# Nanobody side chains at the surface of HypB

The target is the bacterial hydrogenase maturation factor HypB: MEKVNDRLVQLEIDVLNANDKKAQQNREKFLNKHILALNLVSSPGSGKTTLLCKTIERISKDFKLAVIEGDQQTLNDAERIRATGCRAIQINTGEGCHLDAEMIDEACEKIKPEDRSILFIENVGNLVCPAAFDLGEDCKVVVLSVTEGEDKPIKYPDMFAASSVMLLNKIDLLPYLDFDVEKCKEYAKRVNPDIEIIEVSATKGTGMNEWIGWLKNRFSRLA

The starting binder is a 120-residue nanobody: EVQLVESGGGVVQPGRSLRLSCAASGFEISFYTMHWVRQAPGKGLEWIGNINQFGFTNYNPSLKSLVTISRDDSTNTLYLQMNSLRAEDTAIYYCARFVIDPGRRATFYWGKGTLVTVSS

Predicted complex (target, then binder):
């Protein structure tokens, strides 16, 4: 029993290491082609898809773009992205709570992101599982709506620790809500002192110039 | 050196309960998010749940009513309580420490695993 169990444990550890190896291969391919790959993560209802659509509308004349959509339940998010004029491919994760590096590699073989482009990966709307899985992306962008709890950074610290920027979305709703923005930032900074925080309203356009400026700067500094 | 050693596995009858332990050394578990993950023979990894450094727990929705994660900071030990065990709960169970490396890549440091076999 113990000898057989040792072999099974070793095989399963090798499967986990395979994701990390594939993610590193993906990362090298993206860097070699000057592709900025961003992993957009959130809980459901954050406005992530709307924010992505509004981002695409603002930058599509300046950048070549592609989108990979990870989705458990909705079948139309890729169609919303395509309505902006942007190429998109959907990965249906079923009941899975995450994307993995192999899924990204397979999607890239189909959508073929161009050299010197931006690839958005819209992850499953889950603040837990996606934090653990490296896809080969340049960084994670966590989207949090002011309609959520300001304590989410300490409830889901793995995601905020793993993210380079938090987009605090739907700020146009703040006058109607009891959401403490400064407390939310304090929690996020406690978890990740280096996290950048950008307050936005995707629908009203507030803060979008700062977000787009961040994107352009990150793209120019890639590699 | 960071080490995670799971124990408490073995052969157990359906319907019984089992508590797994994960003894940590080389770090304090209270400073990290600690996870339980399992893998049934021939299947992919299935996330069970975690407990973060602030004391919040999160669970896989499909397992939420069957499992409880806790820790004892004084013994540096993570626990997984499993109830009403079924044959499909047969798996190798791993604990894991969440780690951010330079460049903000999330990764896990994994334990060696402990086998639970649920057999009538």
């Amino acid at each position: 029993m113990e000898k057989v169990n040792d072999r099974l444990v070793q095989l399963e550890i090798d499967v986990l290491n395979a994701n990390d190896k594939k993610a590193q291969q993906n990362r090298e391919k993206f860097l070699n082609k000057h592709i900025l790959a961003l992993n957009l993560v959130s809980s459901p209802g954050s406005g992530k898809t709307t924010l992505l659509c509004k981002t695409i509308e603002r930058i599509s004349k300046d950048f070549k773009l592609a989108v990979i959509e990870g989705d458990q339940q909705t079948l139309n998010d890729a169609e919303r992205i395509r309505a902006t004029g942007c190429r998109a491919i959907q990965i249906n994760t079923g009941e899975g709570c995450h994307l993995d590096a192999e899924m990204i590699d397979e999607a890239c073989e189909k959508i073929k992101p161009e050299d010197r482009s931006i690839l958005f990966i819209e992850n499953v709307g889950n603040l837990v599982c996606p934090a653990a899985f490296d896809l080969g992306e340049d960084c994670k962008v966590v989207v949090l709506s002011v309609t959520e709890g300001e304590d989410k950074p300490i409830k889901y610290p793995d995601m905020f620790a793993a993210s380079s920027v938090m987009l605090l979305n739907k700020i146009d709703l703040l006058p109607y809500l009891d959401f403490d923005v400064e407390k939310c930032k304090e929690y996020a900074k406690r978890v990740n002192p280096d996290i950048e925080i950008i307050e936005v309203s995707a629908t009203k356009g507030t803060g979008m110039n700062e977000w787009i400026g961040w994107l352009k700067n990150r793209f120019s500094r890639l590699a | 050196e960071v080490q995670l050693v799971e124990s408490g596995g073995g052969v157990v009858q359906p319907g019984r309960s089992l508590r797994l332990s994960c003894a940590a050394s080389g770090f304090e578990i209270s400073f990290y998010t600690m996870h339980w993950v399992r893998q049934a023979p021939g299947k992919g990894l299935e996330w069970i749940g975690n407990i973060n450094q602030f004391g919040f727990t999160n669970y896989n929705p499909s397992l939420k009513s069957l499992v409880t994660i806790s820790r004892d900071d004084s013994t540096n030990t993570l626990y997984l309580q499993m109830n009403s065990l079924r044959a499909e709960d047969t798996a190798i169970y791993y604990c894991a420490r969440f780690v951010i490396d330079p460049g903000r890549r999330a990764t896990f440091y994994w334990g060696k695993g402990t086998l639970v076999t649920v057999s009538s």

The site is mostly helical. The binder's CDR1 loop hydrogen-bonds to target Asp158, CDR2 covers target Ile154 to Pro157, and CDR3 reaches target Ala132, Ala161 and Asp194. Framework residues rest against target Leu16 and Val128.

All structures and binding effects here are computed and would need experiments to confirm them. Numbering runs sequentially along each chain rather than by an antibody scheme. Each mutant is made from, and compared with, the best design so far.

## CDR3 and its neighbour CDR2

Is complex formation predicted to be favoured or disfavoured by Thr107Arg? Favoured. The CDR3 threonine only grazes target Asp20, and the arginine has no steady partner, so the contacts do not explain the gain. Arg107 is carried forward.

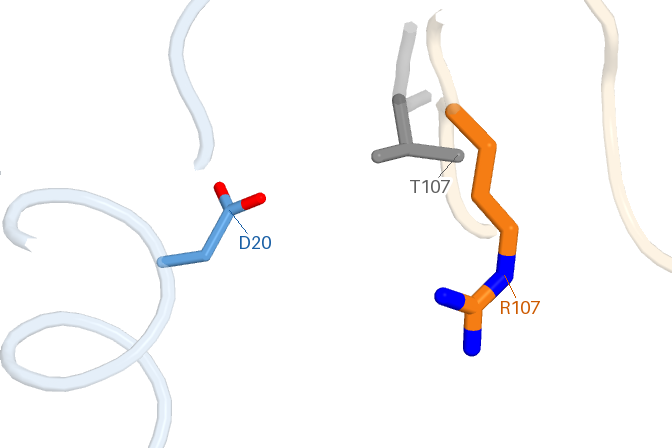
Thr107Arg beside target Asp20, with the old side chain gray, the new one orange and target residues blue. Only one of the repeated predictions is pictured each time, with dashes for its possible hydrogen bonds; only those that persist from model to model count as bonds in the text.

Which direction does predicted binding move with Arg104Tyr? Downward. This CDR3 arginine hydrogen-bonds to target Asn192 and forms a salt bridge with target Asp194. Tyrosine offers only a hydrogen bond to that aspartate, probably a poor substitute for pairing opposite charges. Arg104 stays.

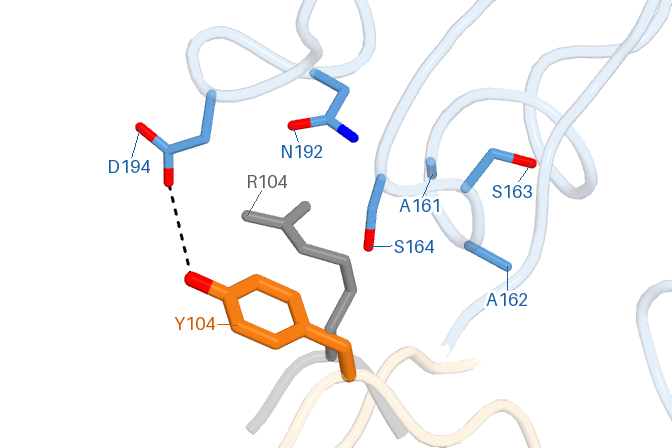
Arg104Tyr with target Ala161 to Ser164, Asn192 and Asp194.

Would Phe98Ile be expected to bind any differently from the best design so far? Yes, far more weakly. The CDR3 phenylalanine lies against target Asp158, whereas the mutant cannot be placed reliably on HypB. A shorter, branched side chain may fail to fill the ring's space, and Phe98 is retained.

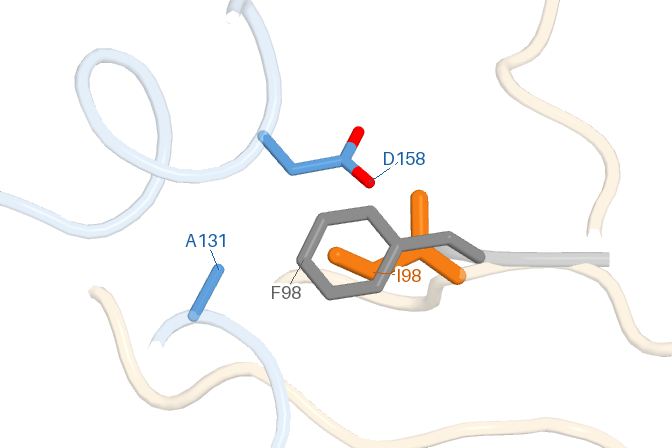
Phe98Ile with target Ala131 and Asp158.

What does Gln53Tyr, in CDR2, do to predicted affinity? Reduces it greatly. Glutamine rests on target Pro157, but with tyrosine no dependable arrangement of the complex emerges. The rigid ring may be too bulky here, so Gln53 remains.

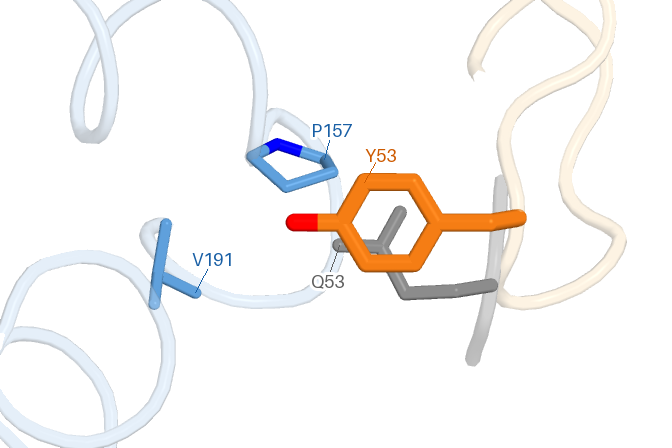
Gln53Tyr with target Pro157 and Val191.

## Rings and charges along CDR3

Is the modelled complex favoured or disfavoured by Phe98Lys? Strongly disfavoured, and the replacement is dropped. Lysine could in principle pair with target Asp158, where the ring sits, yet the mutant finds no convincing binding position. This suggests that nonpolar shape matters more here than complementary charge.

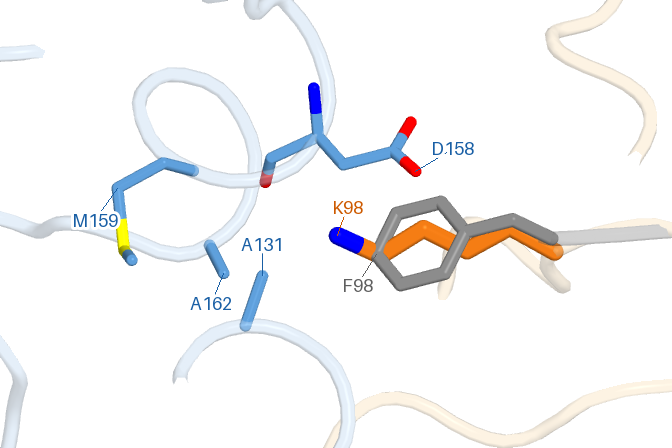
Phe98Lys laid onto the earlier design's pose, with target Ala131, Asp158, Met159 and Ala162.

Which way does computed binding move with Arg105Ala? Downward. The binder's arginine lies against target Arg27 despite their like charges, while alanine makes no lasting contact. The long side chain's packing apparently outweighs any repulsion, and Arg105 is kept.

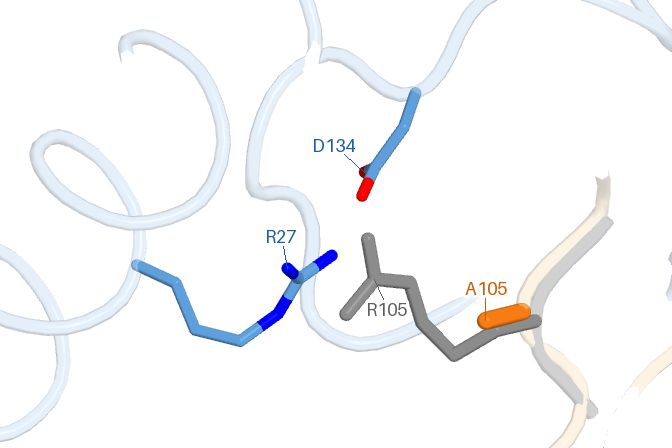
Arg105Ala with target Arg27 and Asp134.

Would Phe98Tyr leave the nanobody binding any differently? Yes, more weakly, according to the prediction. Tyrosine preserves the packing against target Asp158 and adds hydrogen bonds to the backbone of target Ala131 and Asp158. These may not repay the cost of accommodating a hydroxyl and stripping away its water. Phenylalanine stays.

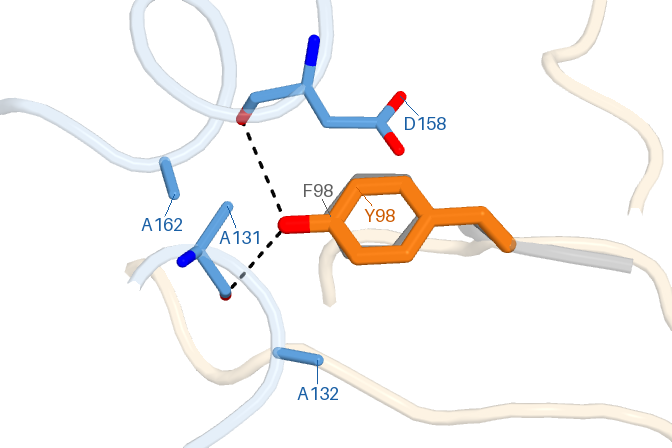
Phe98Tyr with target Ala131, Ala132, Asp158 and Ala162.

A basic question, but what does Phe108Asn do to expected affinity? Reduces it sharply. The binder's ring covers target Ala132, and with asparagine the bound arrangement becomes uncertain. A small polar amide is probably a poor cover for alanine's methyl group, so the mutant is set aside.

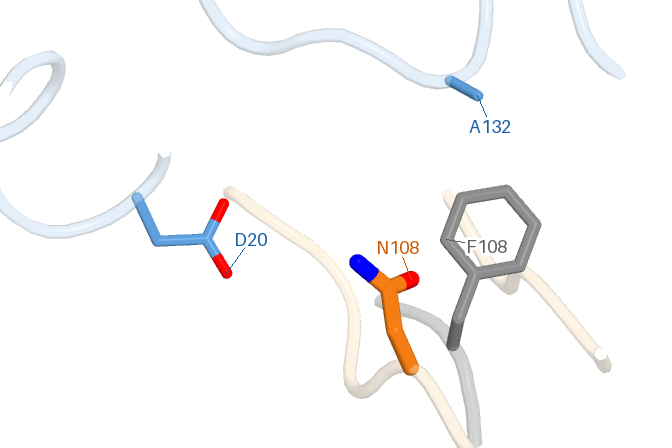
Phe108Asn with target Asp20 and Ala132.

Is complex formation computed to be favoured or disfavoured by Phe108Gln? Heavily disfavoured. The longer amide also yields no trustworthy complex in place of the ring's contact with target Ala132. Together, the two mutants suggest a need for broad nonpolar surface, and Phe108 remains.

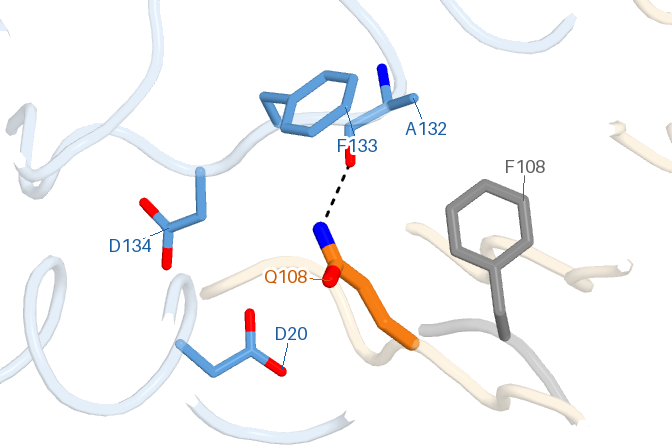
Phe108Gln with target Asp20, Ala132, Phe133 and Asp134.

## CDR2 at target Pro157

In which direction does modelled binding go with Phe54Pro? Steeply downward. Phenylalanine nestles against target Ile154, Pro157, Arg190 and Val191, while the proline mutant has no well-defined placement. Proline removes the aromatic surface and restricts the backbone, and either could be responsible. Phe54 is retained.

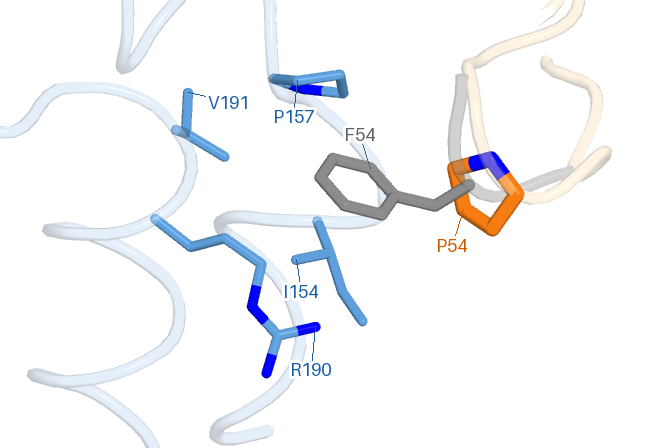
Phe54Pro laid onto the earlier design's pose, with target Ile154, Pro157, Arg190 and Val191.

## CDR3 at the target's alanines

Would Ala106Gly be predicted to bind any differently from the best design so far? Yes, more strongly. Alanine only brushes target Ala131, and glycine lightly touches target Ala131 and Ala132. Meanwhile, binder Phe98 gains packing against target Ala131, so removing the methyl group may let the loop settle closer. Gly106 is carried forward with Arg107.

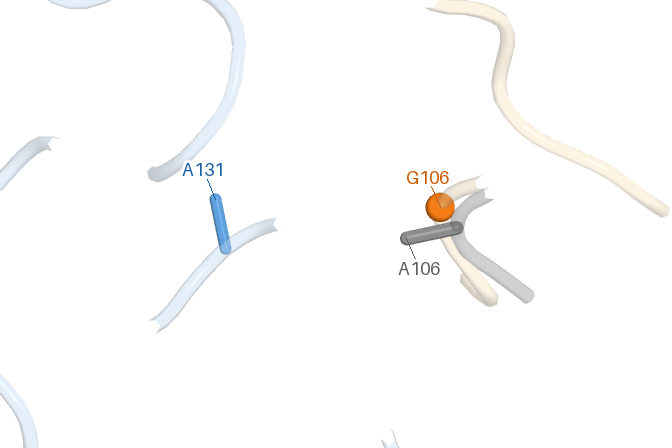
Ala106Gly with target Ala131.

What does Gly106Val do to computed affinity? Reduces it greatly. Valine presses against target Ala132, which glycine merely skims, but binder Phe98 loses its contact with target Ala131. Bulk here seems to interfere with more useful packing nearby, so glycine stays.

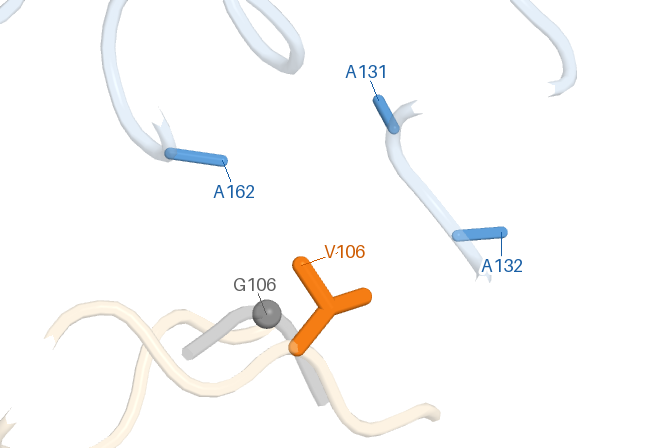
Gly106Val with target Ala131, Ala132 and Ala162.

Does the prediction favour or disfavour the complex with Phe98Leu? It disfavours it. Phenylalanine now contacts target Ala131, Ala132 and Asp158, and leucine holds only the aspartate, although binder Leu45 gains a contact with target Val15. Phe98 stays, its flat, nonpolar ring apparently fitting better than isoleucine, lysine, tyrosine or leucine.

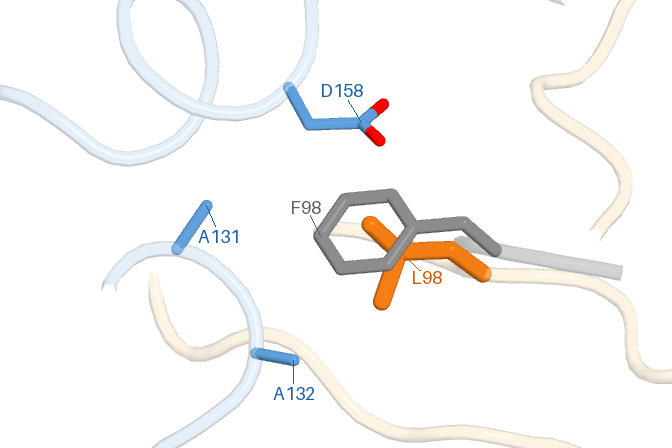
Phe98Leu with target Ala131, Ala132 and Asp158.

Which direction does predicted binding move with Ile100Val? Upward. Isoleucine lies against target Ala161 and Ala162, and the smaller valine keeps only the former. Elsewhere, binder Arg107 gains a salt bridge with target Asp20, perhaps because the trimmed side chain lets CDR3 shift. Val100 is carried forward.

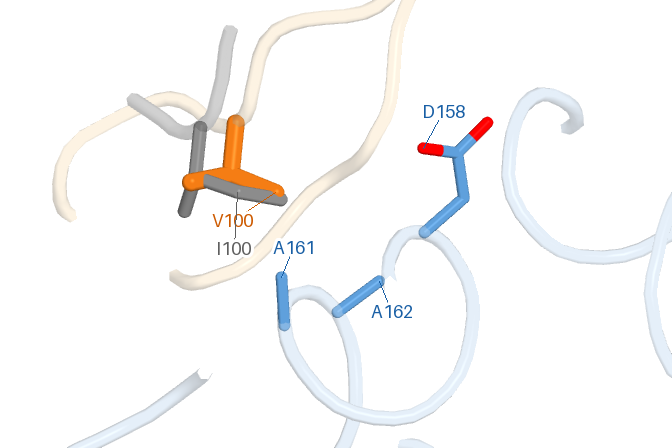
Ile100Val with target Asp158, Ala161 and Ala162.

## CDR2 at target Tyr156

Would Asn58Ile be expected to bind any differently? Yes, more strongly. Asparagine hydrogen-bonds to the backbone of target Lys155 and leans on target Tyr156, whereas isoleucine keeps only the tyrosine contact. Binder Gln39 also loses its packing against target Glu12, and binder Arg105 loses a salt bridge with target Asp134. A nonpolar side chain may suit the tyrosine ring well enough to outweigh these losses, though the contacts alone do not show this. Ile58 is kept.

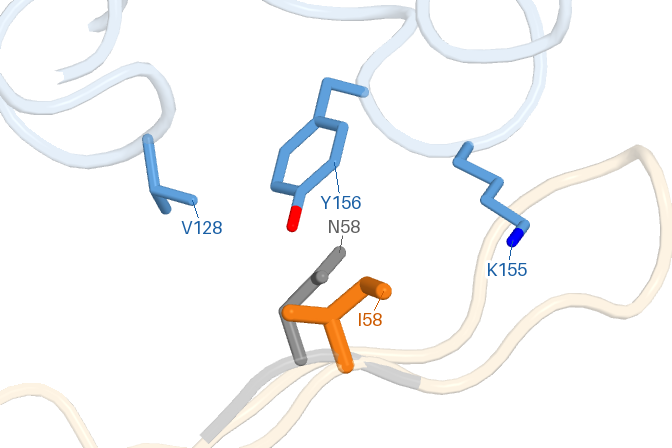
Asn58Ile with target Val128, Lys155 and Tyr156.

## The whole interface

The best design overall combines Asn58Ile, Ile100Val, Ala106Gly and Thr107Arg. It is predicted to bind far better than the starting design, and its interface is modelled with confidence.

Its sequence is: EVQLVESGGGVVQPGRSLRLSCAASGFEISFYTMHWVRQAPGKGLEWIGNINQFGFTIYNPSLKSLVTISRDDSTNTLYLQMNSLRAEDTAIYYCARFVVDPGRRGRFYWGKGTLVTVSS

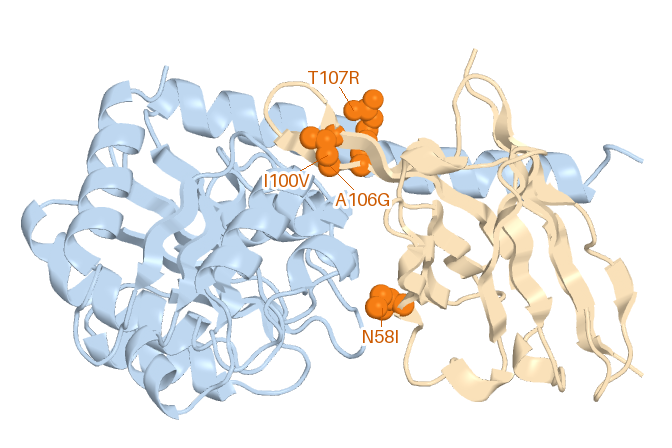
The whole final complex, with the target pale blue, the binder pale orange and side chains that differ from the start as orange spheres.

Against HypB, the predictions favour phenylalanine at binder positions 54, 98 and 108, covering the target around Pro157, Asp158 and Ala132 respectively. They also favour arginine at binder positions 104, 105 and 107, near target Asp194, Arg27 and Asp20. Binder Thr33 and His35 hydrogen-bond to target Asp158 in both the starting and final designs, although no mutant tests them.

Beside the target's alanines, the preferred binder residues include glycine at 106 and valine at 100, while isoleucine at 58 suits target Tyr156. The predictions argue against replacing those three rings, adding bulk at 106, putting tyrosine at 53, or giving up the arginines at 104 and 105. They also suggest that close fit can count for more here than an extra hydrogen bond.